# Reshaping a nanobody's interface with a TIGR02444 family protein

The starting design is a nanobody that sits against a helical surface of its target, a TIGR02444 family protein from Asticcacaulis.

Target: MSDTAFWDWALTAYAGDGVPSLCLELQDIYGQNVPLVLFAVWAGVRGLALDEETAEAAVDISRAYADTVVVPLRSIRQRMRAVVGDMDEVHRDALRTRVKALEVEAERAQMEALAALVGDGSADPENTARDNLLTVARLWARVVPRNPLYAFCDALSERGFLRYNA

Starting design: QVQLQESGGGLVQAGGSLRLSCAASGTISSLVEMGWYRQAPGKEREFVATILSPFSIDYADSVKGRFTISRDNAKNTVYLQMNSLKPEDTAVYYCAVEDVYGDSPTYWGQGTQVTVSS

The predicted pose of the binder on its target:
Amino acid sequence: MSDTAFWDWALTAYAGDGVPSLCLELQDIYGQNVPLVLFAVWAGVRGLALDEETAEAAVDISRAYADTVVVPLRSIRQRMRAVVGDMDEVHRDALRTRVKALEVEAERAQMEALAALVGDGSADPENTARDNLLTVARLWARVVPRNPLYAFCDALSERGFLRYNA
Amino acid sequence: QVQLQESGGGLVQAGGSLRLSCAASGTISSLVEMGWYRQAPGKEREFVATILSPFSIDYADSVKGRFTISRDNAKNTVYLQMNSLKPEDTAVYYCAVEDVYGDSPTYWGQGTQVTVSS
């Protein structure tokens, strides 16, 4: 499975009604890492249950990218949206454009590294998305926001991105 | 060259809702920041909401929780769902598309008027 399969899946999933708002809530209110959450669901849709070693690697990769690159760049991009007193508009805008590119490249690199952690899905996949989410969420933070994570899974299921056993 | 066409503006009473659409025509990069800005009479244009890649959505503090930005990549269209509208939201709303890599200039739409009566 190519590394771009996860990226392309995530872009399609994110376009679903209500999904962007749930991602923002998970990120801003509950401190979750959205690429990591999407990875857990994507692996689950493919019938891949994340074992402890794989989940720890996914969390480590995601924390490294978030802390080192993505969150700092996002902060810089957001601060450069407004007028900065002694910084002229032309140079501010040009720099902000380059920061946007770096932020996107860092997110894509994180997702490609996550996708590389897993192999092919099973021929008769079980939906393990909820279990995978709880596994990575426990490793990510001490408080696990179960209800928001389940609402996120439900939104994706309503749009055909996962199946629950009946 | 990219052309942007906004639609969905109009007159609505306070507490009401509107949905703005902005369709982009022409060839654009797959990686763009799309967003909404607004300008009230006598004021500078201000940021409302942007979407940069699927995981970077920003809102102005004044609209958080009330407005939702979304994007349909297949149609090169960005949407702004505006709920719980206030008279302070009255403005001309502009769509903008900016290439992430800076290979193209920022494109602006002509604007659509939103008027919220008390």

Numbering is sequential along each chain. The binder's CDR2 makes most of the contact: Phe55 nestles among target Tyr14, Val34, Leu38 and Met111, Leu52 rests on target Arg77, Lys100 and Val104, and Asp58 forms salt bridges with target Arg77 and Arg81. From the other loops, Glu33 and Glu98 both pair with target Lys100.

Each candidate makes replacements in the best design so far, called the template. All structures and binding changes are computed, and none is confirmed by measurement.

## Candidate 1

Swapping in arginine in place of Ile51 and leucine in place of Val100 is predicted to make a far stronger binder. Leu100 leans on target Lys100, where valine met target Ala101 and Val104. Arg51 only grazes target Tyr14, while binder Leu31 and Leu52 gain packing. Neither replacement can be credited alone, and both enter the template.

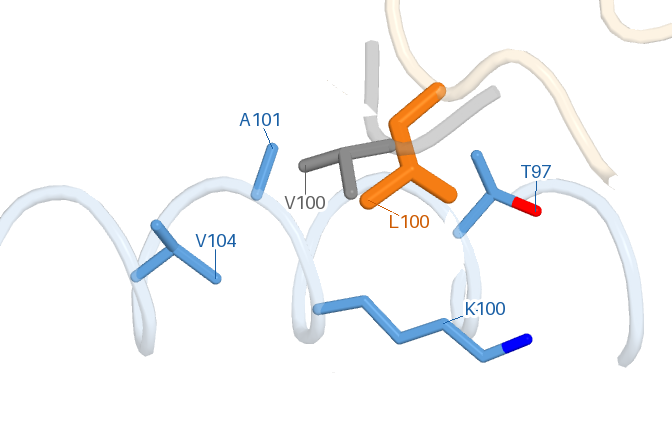
Leucine (orange) in place of Val100 (gray), with target Thr97, Lys100, Ala101 and Val104 in blue. The close-ups each come from a single predicted structure, whose polar contacts are dashed; the text counts only contacts that most of the models share.

## Candidate 2

The interface with tyrosine in place of Leu52 and glutamine in place of Tyr101 is likely far worse than the template's. Tyr52 keeps leucine's packing and adds hydrogen bonds to target Arg77 and Glu103, while Gln101 loses one to target Glu105. Extra bonds need not help: the ring at 52 may be too bulky, or the ring at 101 may be missed.

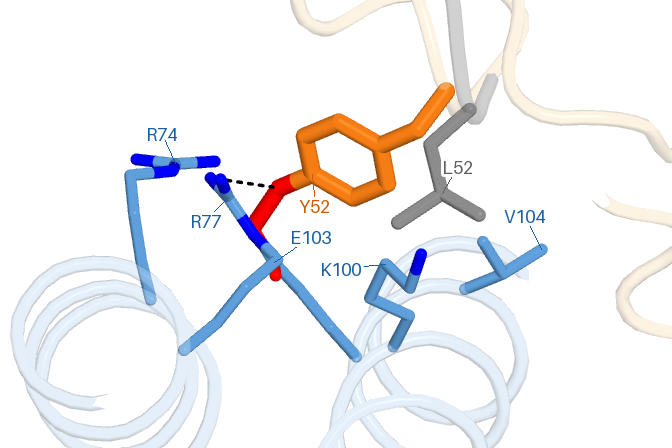
Tyrosine in place of Leu52, near target Arg77, Lys100 and Glu103.

## Candidate 3

For aspartate in place of Leu31, glycine in place of Pro54 and alanine in place of Ser104, the binding outlook is likely positive. Asp31 trades nonpolar packing for a salt bridge with target Arg108. Gly54 makes little contact, but its flexibility may let Phe55 settle, since that ring now reaches target Ala10 and Leu11. Binder position 104 has no lasting contact before or after. All three replacements carry forward.

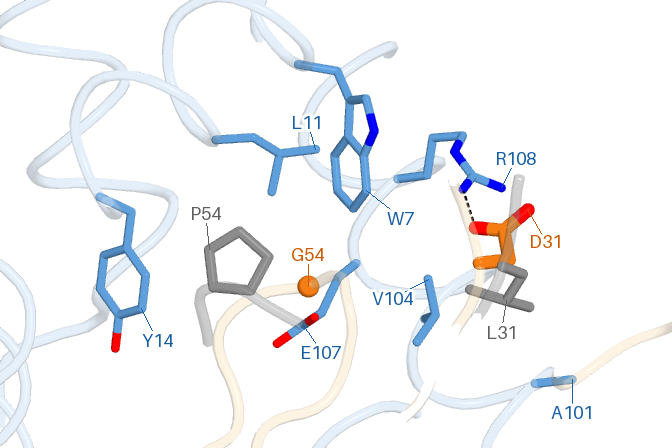
Glycine in place of Pro54 and aspartate in place of Leu31, near target Leu11, Tyr14 and Arg108.

## Candidate 4

With glycine in place of both Asp31 and Leu52, and lysine in place of Arg51, predicted binding weakens sharply. No reliable bound arrangement emerges, so the new contacts are unknown. The glycines plausibly cost the salt bridge to target Arg108 and leucine's central packing.

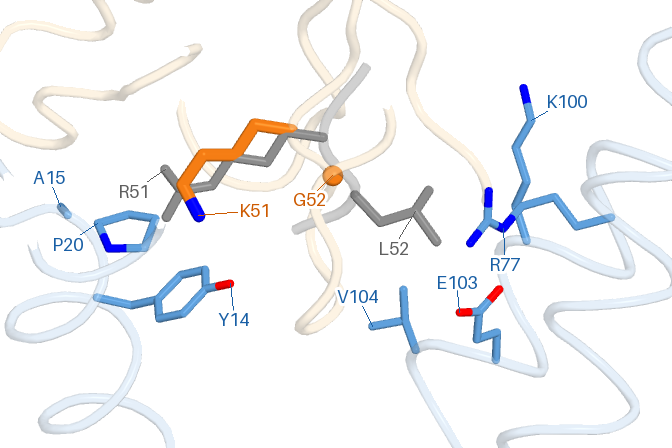
Glycine in place of Leu52 and lysine in place of Arg51, overlaid on the template's pose near target Tyr14, Arg77 and Val104.

## Candidate 5

Introducing tyrosine in place of Gly54 and isoleucine in place of Phe55 is expected to lower binding. Tyr54 takes over packing on target Trp7, Leu11 and Tyr14, but Ile55 misses target Ala10, Leu38 and Met111. A neighboring ring apparently cannot make up for phenylalanine's reach into this pocket.

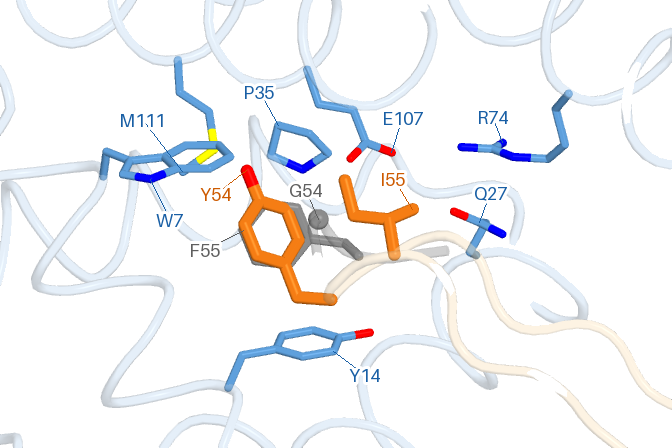
Isoleucine in place of Phe55 and tyrosine in place of Gly54, near target Trp7, Tyr14 and Met111.

## Candidate 6

Putting arginine in place of Glu33, asparagine in place of Gly54 and glutamate in place of Asp99 is predicted to leave a far weaker binder. Its placement is uncertain. Glu33 pairs with target Lys100 in the template, so reversing its charge may turn attraction into repulsion.

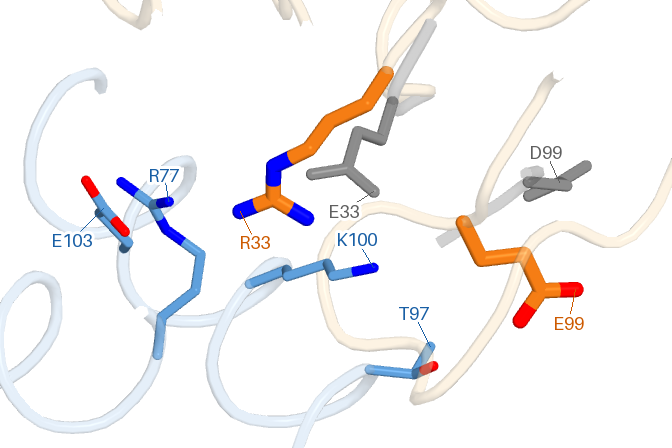
Arginine in place of Glu33 and glutamate in place of Asp99, overlaid on the template's pose near target Thr97 and Lys100.

## Candidate 7

Tyrosine in place of Phe55 and isoleucine in place of Tyr101 likely give a much poorer interface. Tyr55 loses target Trp7, Ala10, Leu11 and Leu38, suggesting that its hydroxyl suits the greasy pocket badly. Ile101 makes no lasting contact, the binder shifts, and Asp31 parts from target Arg108.

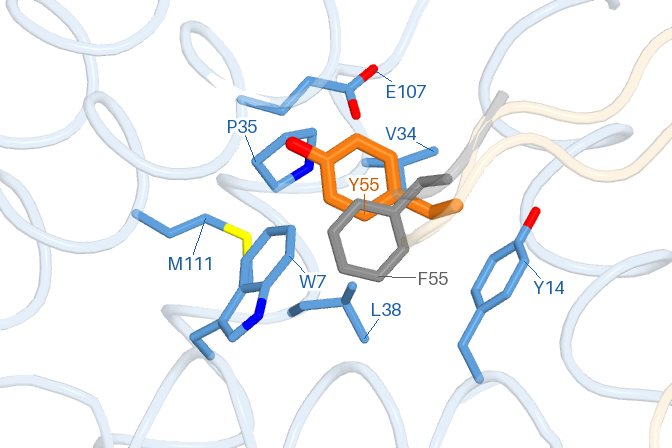
Tyrosine in place of Phe55, near target Trp7, Tyr14, Leu38 and Met111.

## Candidate 8

For valine in place of Leu52 and threonine in place of Gly54, the predicted outlook is strongly negative. The complex cannot be modelled with confidence. Both side chains branch close to the backbone, which may strain the loop, and valine has less reach toward target Arg77, Lys100 and Val104.

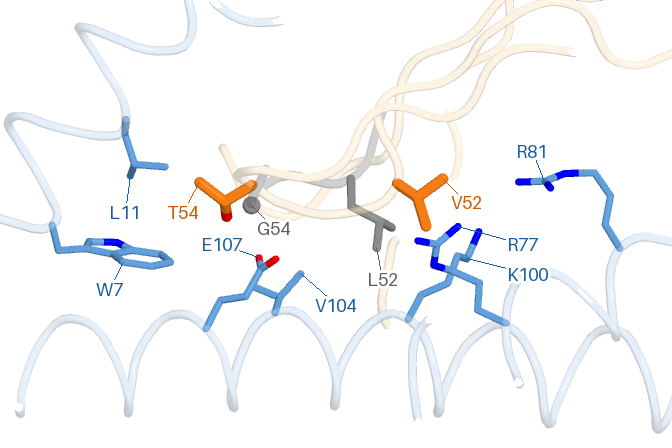
Threonine in place of Gly54 and valine in place of Leu52, near target Trp7, Arg77 and Val104.

## Candidate 9

With glutamate in place of Asp31, arginine in place of Thr50 and proline in place of Ser56, computed binding falls steeply and the pose is unresolved. Proline lacks the hydroxyl that serine offers target Arg74 and Glu103, and Arg50 could repel the nearby target Arg81.

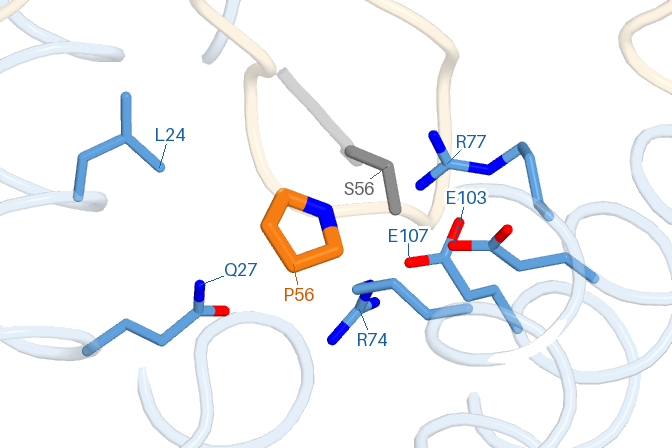
Proline in place of Ser56, overlaid on the template's pose near target Arg74 and Glu103.

## Candidate 10

Introducing asparagine in place of Asp58 and glutamate in place of Asp99 is expected to lower binding greatly. No dependable pose results. Asparagine keeps aspartate's shape but loses the charge that attracts target Arg77 and Arg81. That is a plausible cause, since Asp99 only brushes target Thr97, although Glu99 also appears in candidate 6 and cannot be cleared.

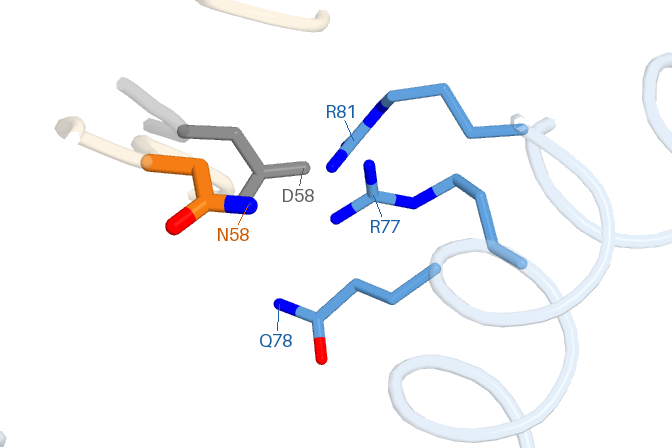
Asparagine in place of Asp58, near target Arg77, Gln78 and Arg81.

## Candidate 11

Swapping in phenylalanine in place of both Thr50 and Leu100 is predicted to make a much weaker binder, with no settled position on the target. Thr50 lies beside target Arg81 and Leu100 against target Lys100 and Ala101, so large rings may crowd either spot.

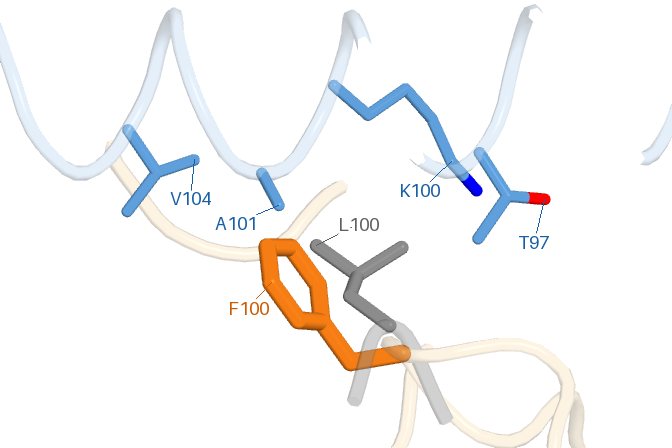
Phenylalanine in place of Leu100, near target Lys100, Ala101 and Val104.

## Candidate 12

The interface with tyrosine in place of Val32 and lysine in place of Pro105 is likely better than the template's. Neither position holds a target contact before or after, and binder Tyr101 even loses its hydrogen bond to target Glu105. The contacts do not explain the gain. Both replacements join the template.

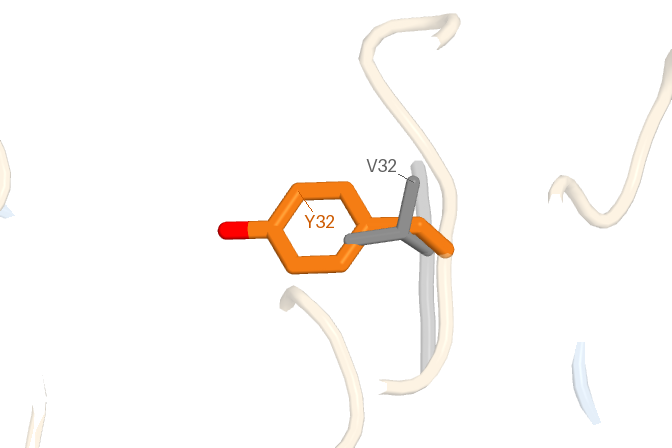
Tyrosine in place of Val32, with no target residue close enough to draw.

## Candidate 13

For valine in place of Arg51 and arginine in place of Leu100, the binding outlook is likely very negative, and the pose is doubtful. In the template, Arg51 now lies against target Tyr14 and hydrogen-bonds to its backbone, a bond that valine's side chain cannot make. Arg100 would also bring positive charge toward target Lys100.

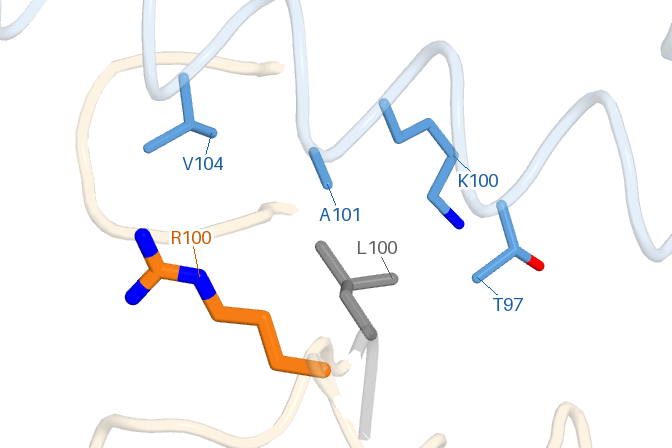
Arginine in place of Leu100, near target Thr97, Lys100 and Ala101.

## Candidate 14

With leucine in place of Asp31, glutamine in place of Glu33 and tyrosine in place of Gly54, modelled binding weakens greatly. No convincing complex appears. Target Arg108 and Lys100 each lose an acidic partner, which may matter alongside the added bulk at binder position 54.

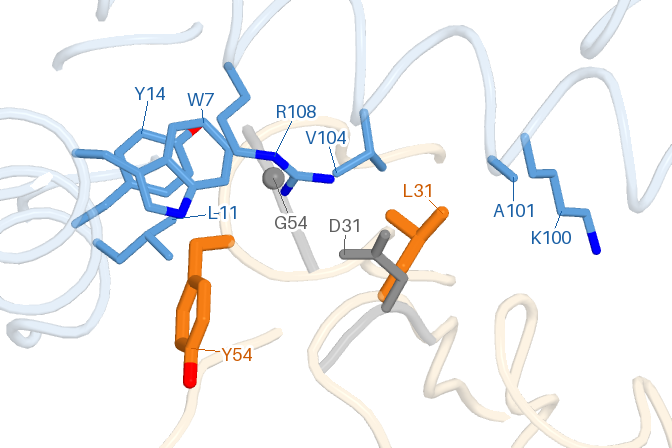
Tyrosine in place of Gly54 and leucine in place of Asp31, overlaid on the template's pose near target Tyr14, Val104 and Arg108.

## Candidate 15

Introducing isoleucine in place of Asp31, tyrosine in place of Phe55 and leucine in place of Glu98 is expected to cut binding sharply. Ile31 and Leu98 still touch the target but forfeit the salt bridges to its Arg108 and Lys100. Tyr55 hydrogen-bonds to target Arg74 and loses much of the nonpolar pocket, again suggesting that a hydroxyl fits poorly there.

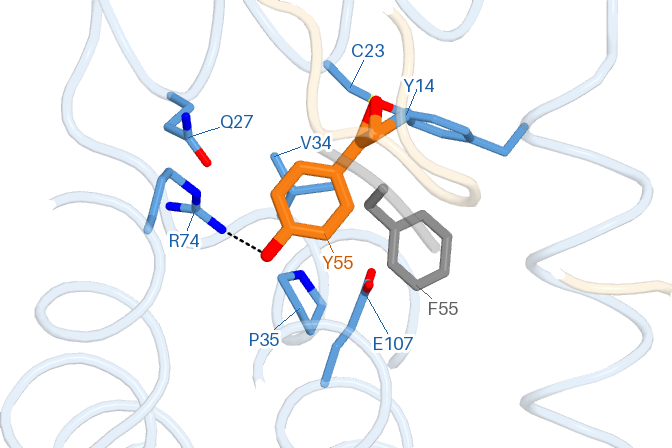
Tyrosine in place of Phe55, near target Tyr14, Gln27 and Arg74.

## Candidate 16

Putting valine in place of Arg51 and phenylalanine in place of Leu100 is predicted to leave a weaker binder. Val51 loses hold of target Tyr14, while Phe100 meets only leucine's existing partners, target Lys100 and Ala101. The milder loss hints that Phe50 and Arg100 contribute to the larger drops in candidates 11 and 13.

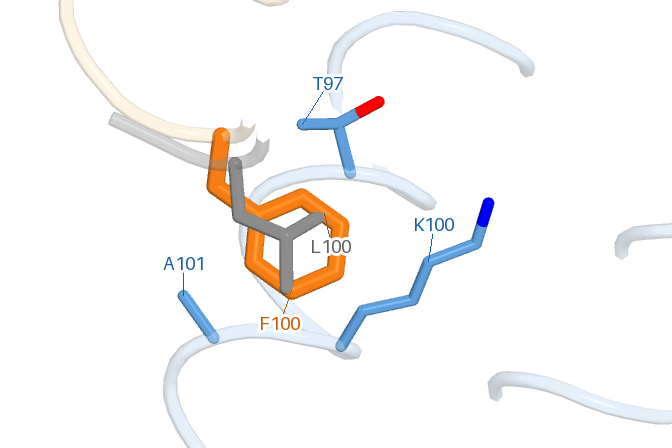
Phenylalanine in place of Leu100, near target Thr97, Lys100 and Ala101.

## Candidate 17

Aspartate in place of Tyr32 and leucine in place of Ile57 likely give a far worse interface. Leu57 keeps target Pro20 and Leu24 but loses target Tyr14, and binder Arg51 loses its hydrogen bond to that residue. Isoleucine's branching may fit better here, while Asp32, without a lasting contact, could act through the loop's shape.

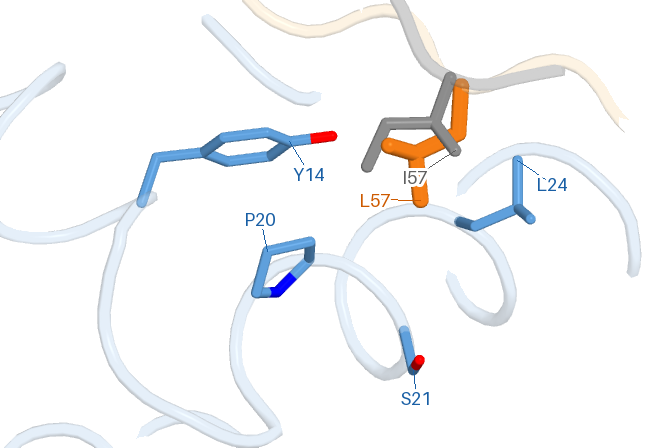
Leucine in place of Ile57, near target Tyr14, Pro20 and Leu24.

## The resulting design

Candidate 12 is the best overall, with a confidently modelled interface and far better predicted binding than the start. It carries Arg51 and Leu100 from candidate 1, Asp31, Gly54 and Ala104 from candidate 3, and its own Tyr32 and Lys105.

Final design: QVQLQESGGGLVQAGGSLRLSCAASGTISSDYEMGWYRQAPGKEREFVATRLSGFSIDYADSVKGRFTISRDNAKNTVYLQMNSLKPEDTAVYYCAVEDLYGDAKTYWGQGTQVTVSS

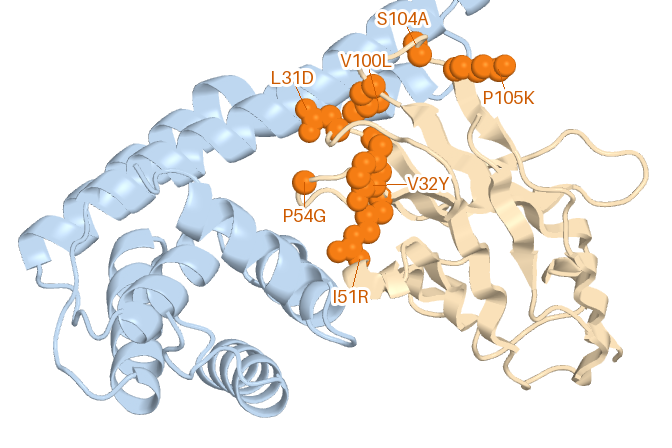
The final complex, with the target pale blue, the binder pale orange and side chains that differ from the start as orange spheres.

## What this target wants

The predictions favor a closely fitted CDR2. Phenylalanine at 55 fills the nonpolar pocket, with glycine beside it at 54, while leucine at 52 and isoleucine at 57 supply medium-sized packing groups. Arg51 holds target Tyr14, and small polar side chains at 50 and 56 provide hydrogen bonds. In CDR3, leucine at 100 and tyrosine at 101 rest on target Ala101.

They also favor acids facing the target's basic residues: Asp58 for target Arg77 and Arg81, Glu33 and Glu98 for target Lys100, and Asp31 for target Arg108. Binder Tyr32 and Lys105 are worth keeping together, though their benefit is unexplained.

Because replacements come in groups, advice on single positions remains an inference. The predictions discourage neutralizing or reversing those acids, putting tyrosine or isoleucine at 55, resizing Leu52, and adding bulk at binder positions 50, 54 or 100.